Biochemist: A tyrosine on one of the target's helices lies against the binder's first helix, in a site rich in charged side chains. The target is a probable thymidylate kinase from Thermococci, and the design is a 73-residue minibinder.

Target: MFIVLEGIDGAGKSTQAKLLAEWFENRGYEVVLTKEPTDTPFGKLIRRLVLTGGKEGIIDGAKISHEAEALLFAADRAEHVDKLIKPSLEAGKVVISDRYFYSSLAYQWARGLDLEWLIDLNRFAVKPDIVFLLDLPVKESMNRIRSRKVKSEFDKIFELQRKVRENYLKLAEMFPEMKIINAMEDVETVHNQIIALIETLLGEE

Starting binder: MKDIDYMQVMYFLNDINDPEKAGSDEDFELFGKNILERYKGNEEIKELLKKAVENGKLSEKRKEFMEKLFEEN

Computed backbone of the complex, before any changes:
Amino acid sequence: MFIVLEGIDGAGKSTQAKLLAEWFENRGYEVVLTKEPTDTPFGKLIRRLVLTGGKEGIIDGAKISHEAEALLFAADRAEHVDKLIKPSLEAGKVVISDRYFYSSLAYQWARGLDLEWLIDLNRFAVKPDIVFLLDLPVKESMNRIRSRKVKSEFDKIFELQRKVRENYLKLAEMFPEMKIINAMEDVETVHNQIIALIETLLGEE
Amino acid sequence: MKDIDYMQVMYFLNDINDPEKAGSDEDFELFGKNILERYKGNEEIKELLKKAVENGKLSEKRKEFMEKLFEEN
């Protein structure tokens, strides 16, 4: 079984992934808990060139292109699928990933890249059995940093995060494996909603 | 028209707000150094980051690192 957690940051993906892994382990399943970007050399390259964006991410006085950024994420994912996800599934293990290609669609579409191209770029991806979209309003994720002093810059980041969230909700209409979970609930309630869907999926087997 | 990469700023704000996501202390520190160097002289970005660090869930080590970094910039 291949399970993915998606959503904007602050939605509790890491916490829920750990709880889900423990739930399966307590029931005798062998679990692989993983994430993207990976901790492999490809994931480290993304961190240096894209995320931290220091001098290594500057070519001829400019940041690397959005296309190069998207290709780097896809390269990391291709190795993740080939070396970990697919072999683990073939070994009968439960694989739980914190982010997958849906993150690339949601974030890189918000950068202005063509959605059809992003989907094609990820055609190598193994289809998850279920994807939990932990949906959280942007105000809940960003309320702590609100300040009148930085209103203009805050508003720009707020709108970008809102665009990413809106993209995720549109993707949930396009990909039937995506299930929306209300991440405003407490940790236990969110976990129980996830488990209810998992138990339904296991009963259908 | 300043080319601020708001996606990059958003990524760092998210690392401050979710310490389990940020990876190693070395990666976090490199990110903080690079973002403040890139936006050197932008007081609005600096103030936004200060507020996030003040209200975030950073370890004491990471918080002290950022506070020292703000003083240097």
């Amino acid at each position: 079984m291949f399970i993915v957690l998606e959503g904007i940051d602050g939605a509790g993906k890491s916490t829920q992934a750990k709880l889900l892994a423990e739930w399966f382990e307590n029931r005798g399943y062998e679990v692989v808990l993983t994430k993207e970007p990976t901790d492999t050399p490809f994931g480290k390259l993304i961190r240096r060139l894209v995320l931290t964006g220091g001098k290594e991410g500057i070519i001829d006085g400019a940041k690397i292109s959005h296309e190069a950024e998207a290709l780097l994420f896809a390269a990391d994912r291709a190795e993740h699928v080939d070396k970990l996800i697919k072999p683990s599934l073939e070994a009968g293990k439960v694989v739980i990933s914190d982010r997958y290609f849906y993150s690339s669609l949601a974030y890189q579409w918000a950068r202005g890249l063509d959605l059809e191209w992003l989907i094609d770029l990820n055609r190598f991806a193994v289809k998850p059995d279920i994807v939990f979209l932990l949906d959280l309003p942007v105000k809940e994720s960003m309320n702590r940093i609100r300040s009148r002093k930085v209103k203009s810059e805050f508003d720009k980041i707020f709108e970008l995060q809102r665009k990413v969230r809106e993209n995720y909700l549109k993707l949930a209409e396009m990909f039937p494996e995506m299930k929306i979970i209300n991440a405003m609930e407490d940790v236990e309630t969110v976990h129980n909603q996830i488990i209810a869907l998992i138990e339904t999926l296991l009963g259908e087997e | 028209m300043k080319d601020i990469d708001y996606m990059q700023v958003m990524y760092f704000l998210n690392d401050i707000n979710d310490p389990e996501k940020a990876g190693s202390d070395e990666d976090f520190e490199l990110f903080g150094k690079n973002i403040l160097e890139r936006y050197k002289g932008n007081e609005e970005i600096k103030e936004l980051l200060k507020k996030a660090v003040e209200n975030g869930k950073l370890s004491e080590k990471r918080k002290e690192f950022m506070e020292k970094l703000f003083e240097e910039n």

Structural biologist: That tyrosine is the target's Tyr107. All structures and effects on binding here are computed from a model of the interface, not measured.

Biochemist: What do the replacements Y11F, D27Y and L48Y do?

Structural biologist: Computed binding goes down sharply. The binder's Tyr11 originally rests on the target's Leu51 and Tyr107, and its Leu48 on Ile145, Val150 and Phe154, while Asp27 hardly reaches the target. The variant has no reliable pose. A ring at 48 may be too bulky, but no single replacement can be blamed.

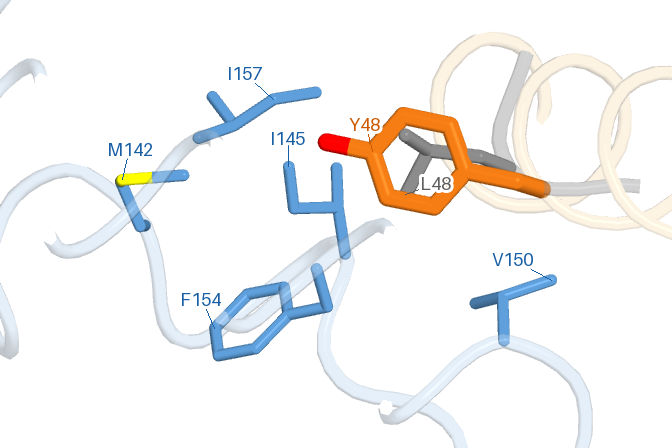
L48Y laid onto the earlier pose near Ile145, Val150 and Phe154, with the old side chain gray, the new one orange and target residues blue. Dashes in these pictures mark polar contacts in a single prediction; some don't hold up in repeat predictions, and the text doesn't count them.

Biochemist: And Q8L, Y11L and L13F?

Structural biologist: They are expected to hurt badly. Leucine cannot make the hydrogen bond from the binder's Gln8 to the backbone of target Thr52. Position 11 loses its ring, and 13 gains one beside the target's Ile145 and Ile157. With no dependable pose, any of these could be responsible.

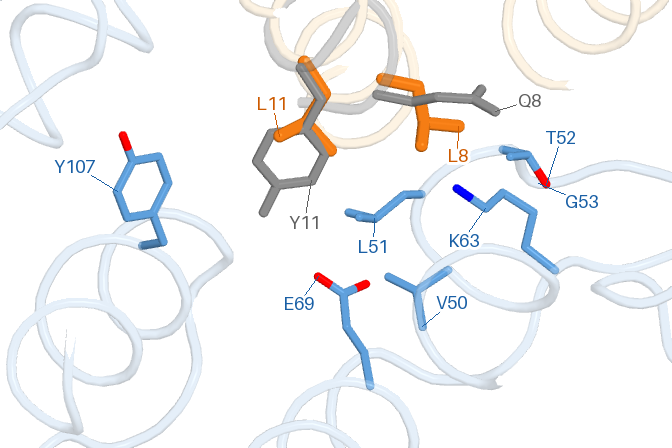
Y11L and Q8L laid onto the earlier pose near target Leu51, Thr52 and Tyr107.

Biochemist: How about D5S, N17D and E20S?

Structural biologist: That variant underperforms in silico by a wide margin. The binder's Asp5 pairs with target Lys63 and Arg111, and its Glu20 with Lys18, whereas Asn17 only grazes the target. Serines cannot form those salt bridges, which may be why the model cannot place this binder.

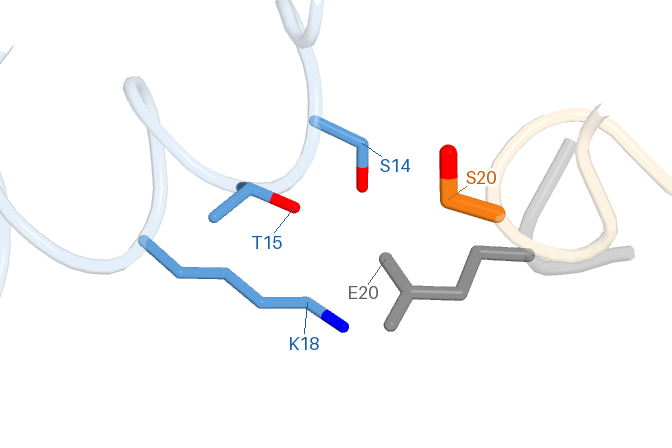
E20S laid onto the earlier pose near target Ser14 and Lys18.

Biochemist: What follows from Y6W with N17R?

Structural biologist: The pair is predicted to impair binding severely. The binder's Tyr6 hydrogen-bonds to target Glu153 and Lys156 and leans on Ile157. Tryptophan lacks its hydroxyl, and arginine at 17 would bring positive charge near the target's Arg144. No trustworthy pose emerges to distinguish these possibilities.

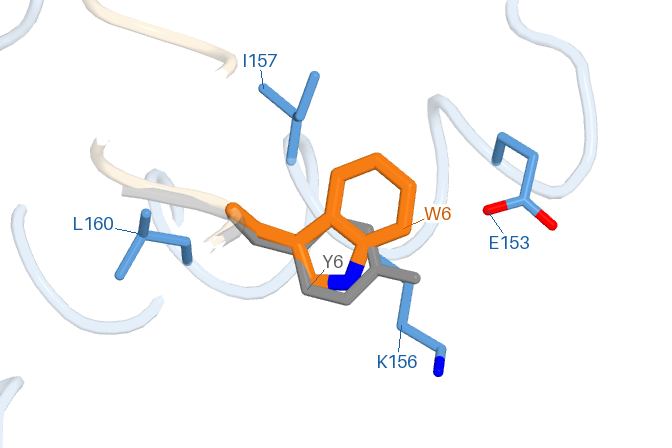
Y6W beside target Glu153, Lys156 and Ile157.

Biochemist: What about M10F, L13A and E44D?

Structural biologist: Computed binding goes down. The binder's Met10, in helix 1, fits among target Tyr107, Ile157, Leu160 and Gln161, where a rigid ring might fit less well. The other replacements shorten side chains that touch target Ile145 and Glu153, respectively. The new pose is too uncertain to interpret.

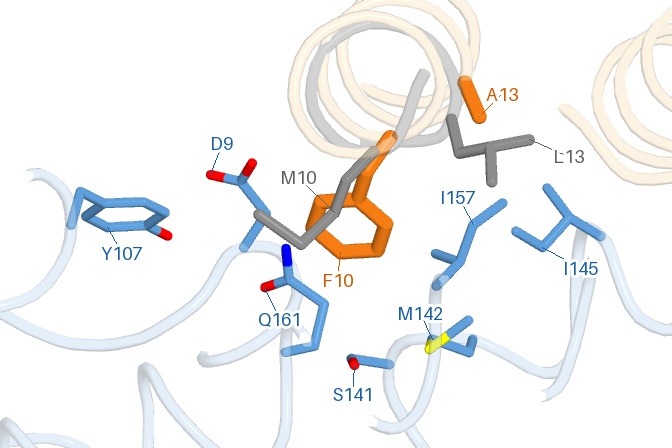
M10F and L13A near target Tyr107, Ile145, Ile157 and Gln161.

Biochemist: And N14F alone?

Structural biologist: Computed binding is essentially unchanged. Binder position 14 gives up a hydrogen bond to target Asp9, and the ring lies against Asp9, Ser141 and Gln161. Added packing may offset the lost bond. The starting sequence remains the best design so far.

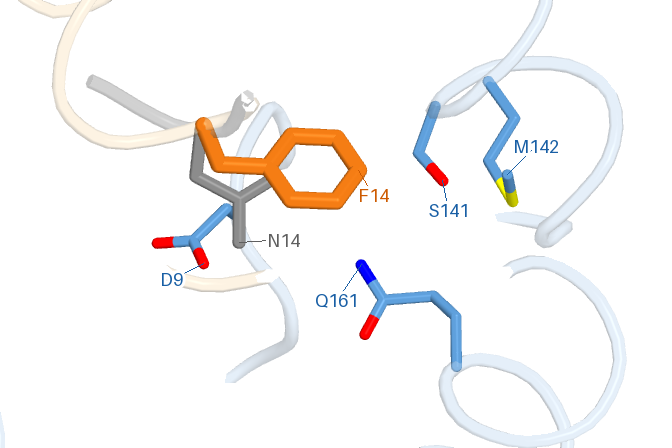
N14F among target Asp9, Ser141 and Gln161.

Biochemist: How do Q8L, M10N and F31Q fare?

Structural biologist: They underperform heavily in silico, with no convincing pose. Beyond removing Gln8's hydrogen bond, they put polar amides where the binder's Met10 covers target Leu160 and its Phe31 covers Leu51. Such greasy surfaces generally make poor partners for amides.

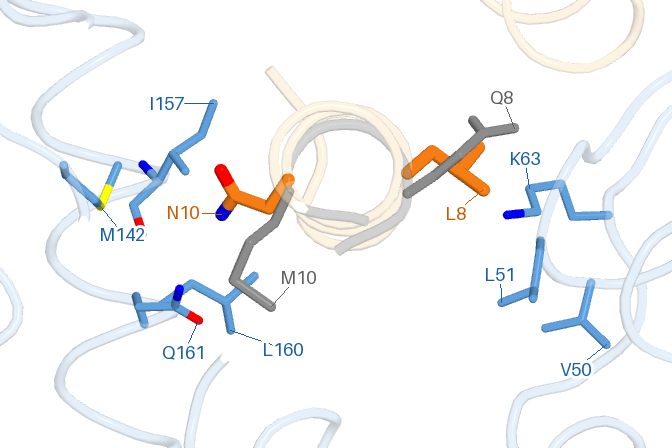
Q8L and M10N laid onto the earlier pose near target Leu51, Ile157 and Leu160.

Biochemist: What does Q8R do?

Structural biologist: It is expected neither to help nor to hurt. The binder's hydrogen bond moves from the backbone of target Thr52 to that of Val50, and arginine adds a salt bridge to Glu69. Perhaps a hydrogen-bond donor is all this position needs. Gln8 stays.

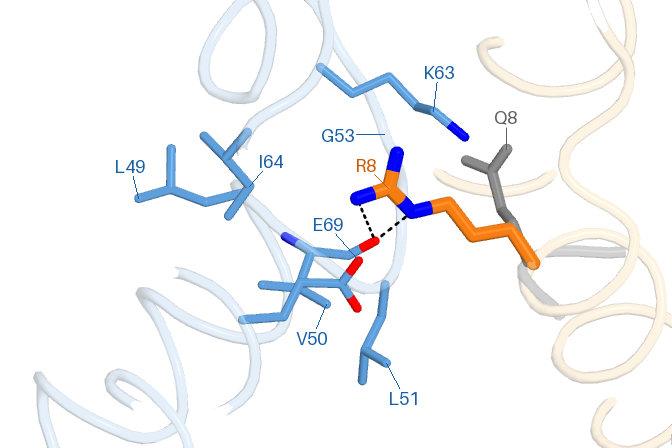
Q8R near target Val50, Gly53 and Glu69.

Biochemist: And D27E with L48I?

Structural biologist: Together they are predicted to improve binding. In the binder's helix 2, the longer Glu27 forms a salt bridge with target Arg47, which aspartate only brushed. In helix 3, Ile48 keeps the target's Val150 and Phe154 and trades Ile145 for Glu153. Either could account for the gain, and both enter the best design so far.

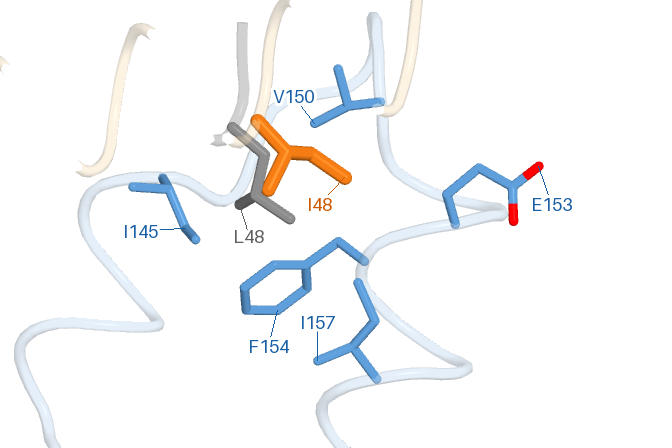
L48I beside target Val150, Glu153 and Phe154.

Biochemist: On that background, what about L13M and E44L?

Structural biologist: Computed binding drops steeply, and no reliable pose remains. The binder's Leu13 touches target Ile157, and its Glu44 lies against Val150 and Glu153. Leucine at 44 removes a clash of like charges, but may suit that polar neighborhood poorly.

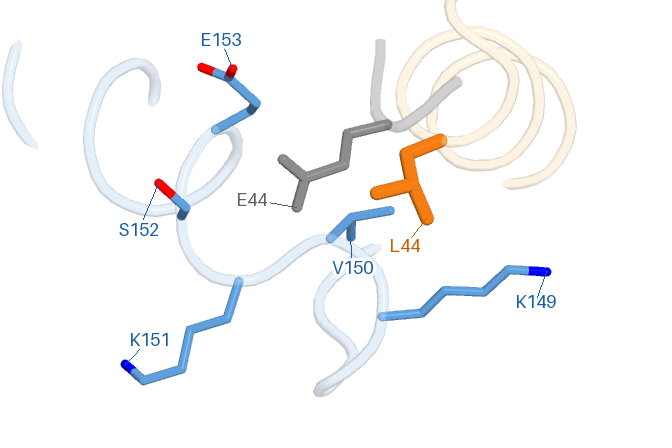
E44L laid onto the earlier pose near target Val150, Ser152 and Glu153.

Biochemist: And M7Q with Y11S?

Structural biologist: These are expected to hurt greatly. The binder's Met7 lies across target Tyr107, Arg111 and Leu160, and its Tyr11 also meets Tyr107. The variant cannot be placed with confidence, plausibly because both replacements strip nonpolar surface from around that ring.

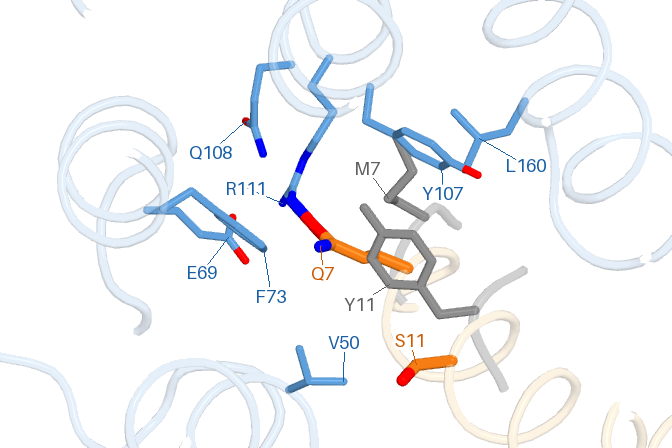
M7Q and Y11S near target Tyr107, Arg111 and Leu160.

Biochemist: What happens with E44K?

Structural biologist: It performs about equally in silico and is not kept. The binder's Lys44 turns repulsion from target Glu153 into a salt bridge, but its Tyr6 and Gln8 lose their hydrogen bonds to the target. Those changes may cancel.

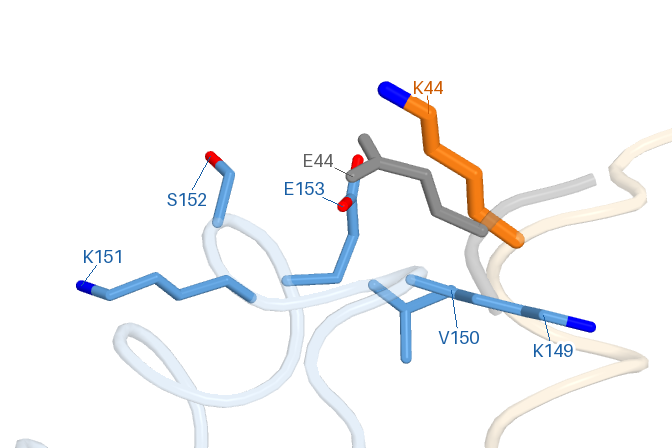
E44K beside target Val150 and Glu153.

Biochemist: And L13M by itself?

Structural biologist: Computed binding holds steady. Methionine touches target Ile157 just as leucine does, and Leu13 stays. This points to E44L, alone or in combination, as the trouble in the earlier pair.

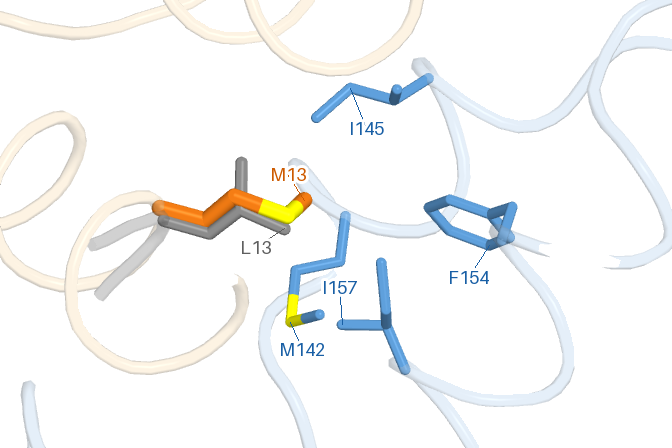
L13M near target Ile145 and Ile157.

Biochemist: What about N14M, D15Q and K21D?

Structural biologist: They outperform the best design so far by a large margin in silico, and all are carried forward. In the binder, Met14 gives up asparagine's hydrogen bond to target Gln161, keeps Asp9 and reaches Tyr107, which phenylalanine did not. Gln15 skims target Leu51, where aspartate had no lasting contact. Lys21 had none by this stage either, and Asp21 sits near the target's like-charged Asp98, so its contacts explain little. Met14's flexible reach is a plausible contributor, but is not isolated.

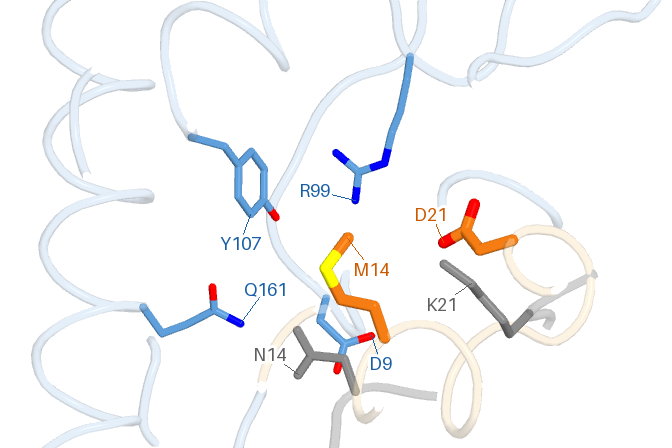
N14M and K21D near target Asp9, Arg99 and Tyr107.

Biochemist: How does Y6R with Q15K do?

Structural biologist: It is predicted to impair binding strongly, leaving no credible pose. The binder loses the ring that rests on target Glu153, Lys156 and Ile157, and arginine could repel Lys156. Lysine at 15 also adds charge near the target's nonpolar Leu51.

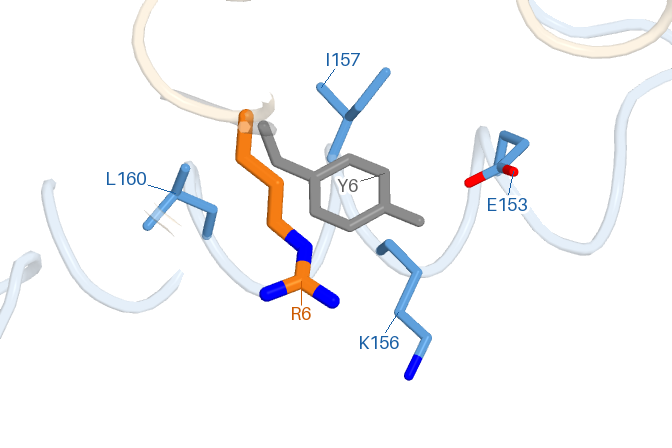
Y6R laid onto the earlier pose near target Glu153, Lys156 and Ile157.

Biochemist: And Y6A with D18F?

Structural biologist: Again computed binding falls a long way, and the pose is unresolved. Alanine removes most of binder Tyr6's packing surface, while phenylalanine cannot reproduce binder Asp18's hydrogen bond to target Ser14. Tyr6 looks important, though it is never replaced alone.

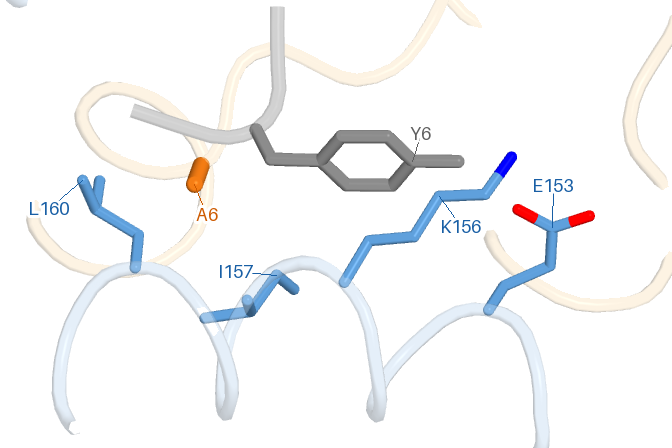
Y6A near target Glu153, Lys156 and Ile157.

Biochemist: What does F31I do?

Structural biologist: It is expected to help, and it is kept. The binder's Ile31 retains target Leu51 and Thr52 and adds Arg47, while its Glu27 gains a salt bridge to target Lys44. A smaller, still nonpolar side chain may let helix 2 settle more snugly.

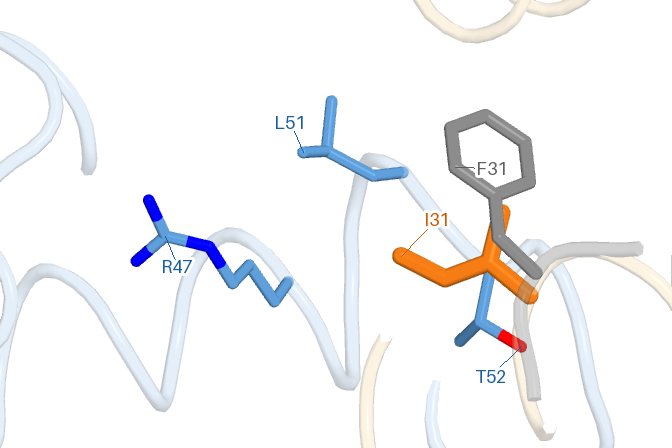
F31I against target Arg47, Leu51 and Thr52.

Biochemist: Which design comes out best overall?

Structural biologist: The one carrying N14M, D15Q, K21D, D27E, F31I and L48I. Its computed binding is far above the start's, and its interface is confidently predicted.

Final binder: MKDIDYMQVMYFLMQINDPEDAGSDEEFELIGKNILERYKGNEEIKEILKKAVENGKLSEKRKEFMEKLFEEN

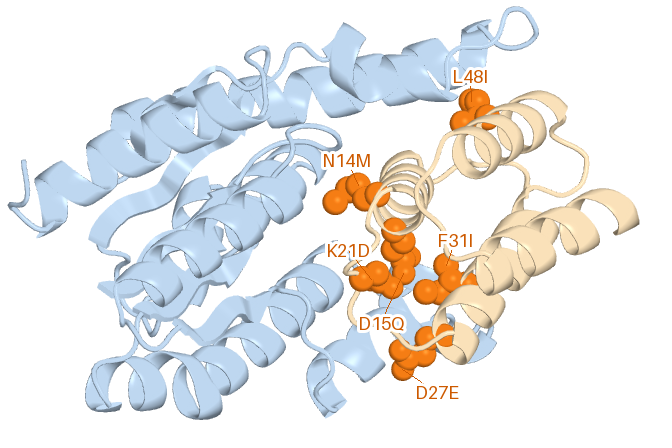
The final complex, with the target pale blue, the binder pale orange and side chains that differ from the start as orange spheres.

Biochemist: So what does this target want from a binder?

Structural biologist: The predictions favor methionines at binder positions 7, 10 and 14 around the target's Tyr107, flanked by tyrosines that both pack and hydrogen-bond: Tyr6 at target Glu153, and Tyr11 at Glu69 and Gln108. They favor isoleucine at 31 against target Leu51 and at 48 against Val150 and Phe154, plus a hydrogen-bond donor at 8. Acids complement the target's basic residues: in the final model, binder Asp5 pairs with Lys63 and Arg111, Asp18 with Lys35, Glu20 with Lys18, Asp21 with Arg47, and Glu27 with Lys44.

The predictions argue against replacing either tyrosine, making binder positions 7, 10 or 31 polar, removing the acids at 5 and 20, or putting leucine at 8 or 44. Those warnings come from combined replacements, so each is tentative. An extra salt bridge is not enough in itself either, since those made at 8 and 44 leave computed binding about where it was.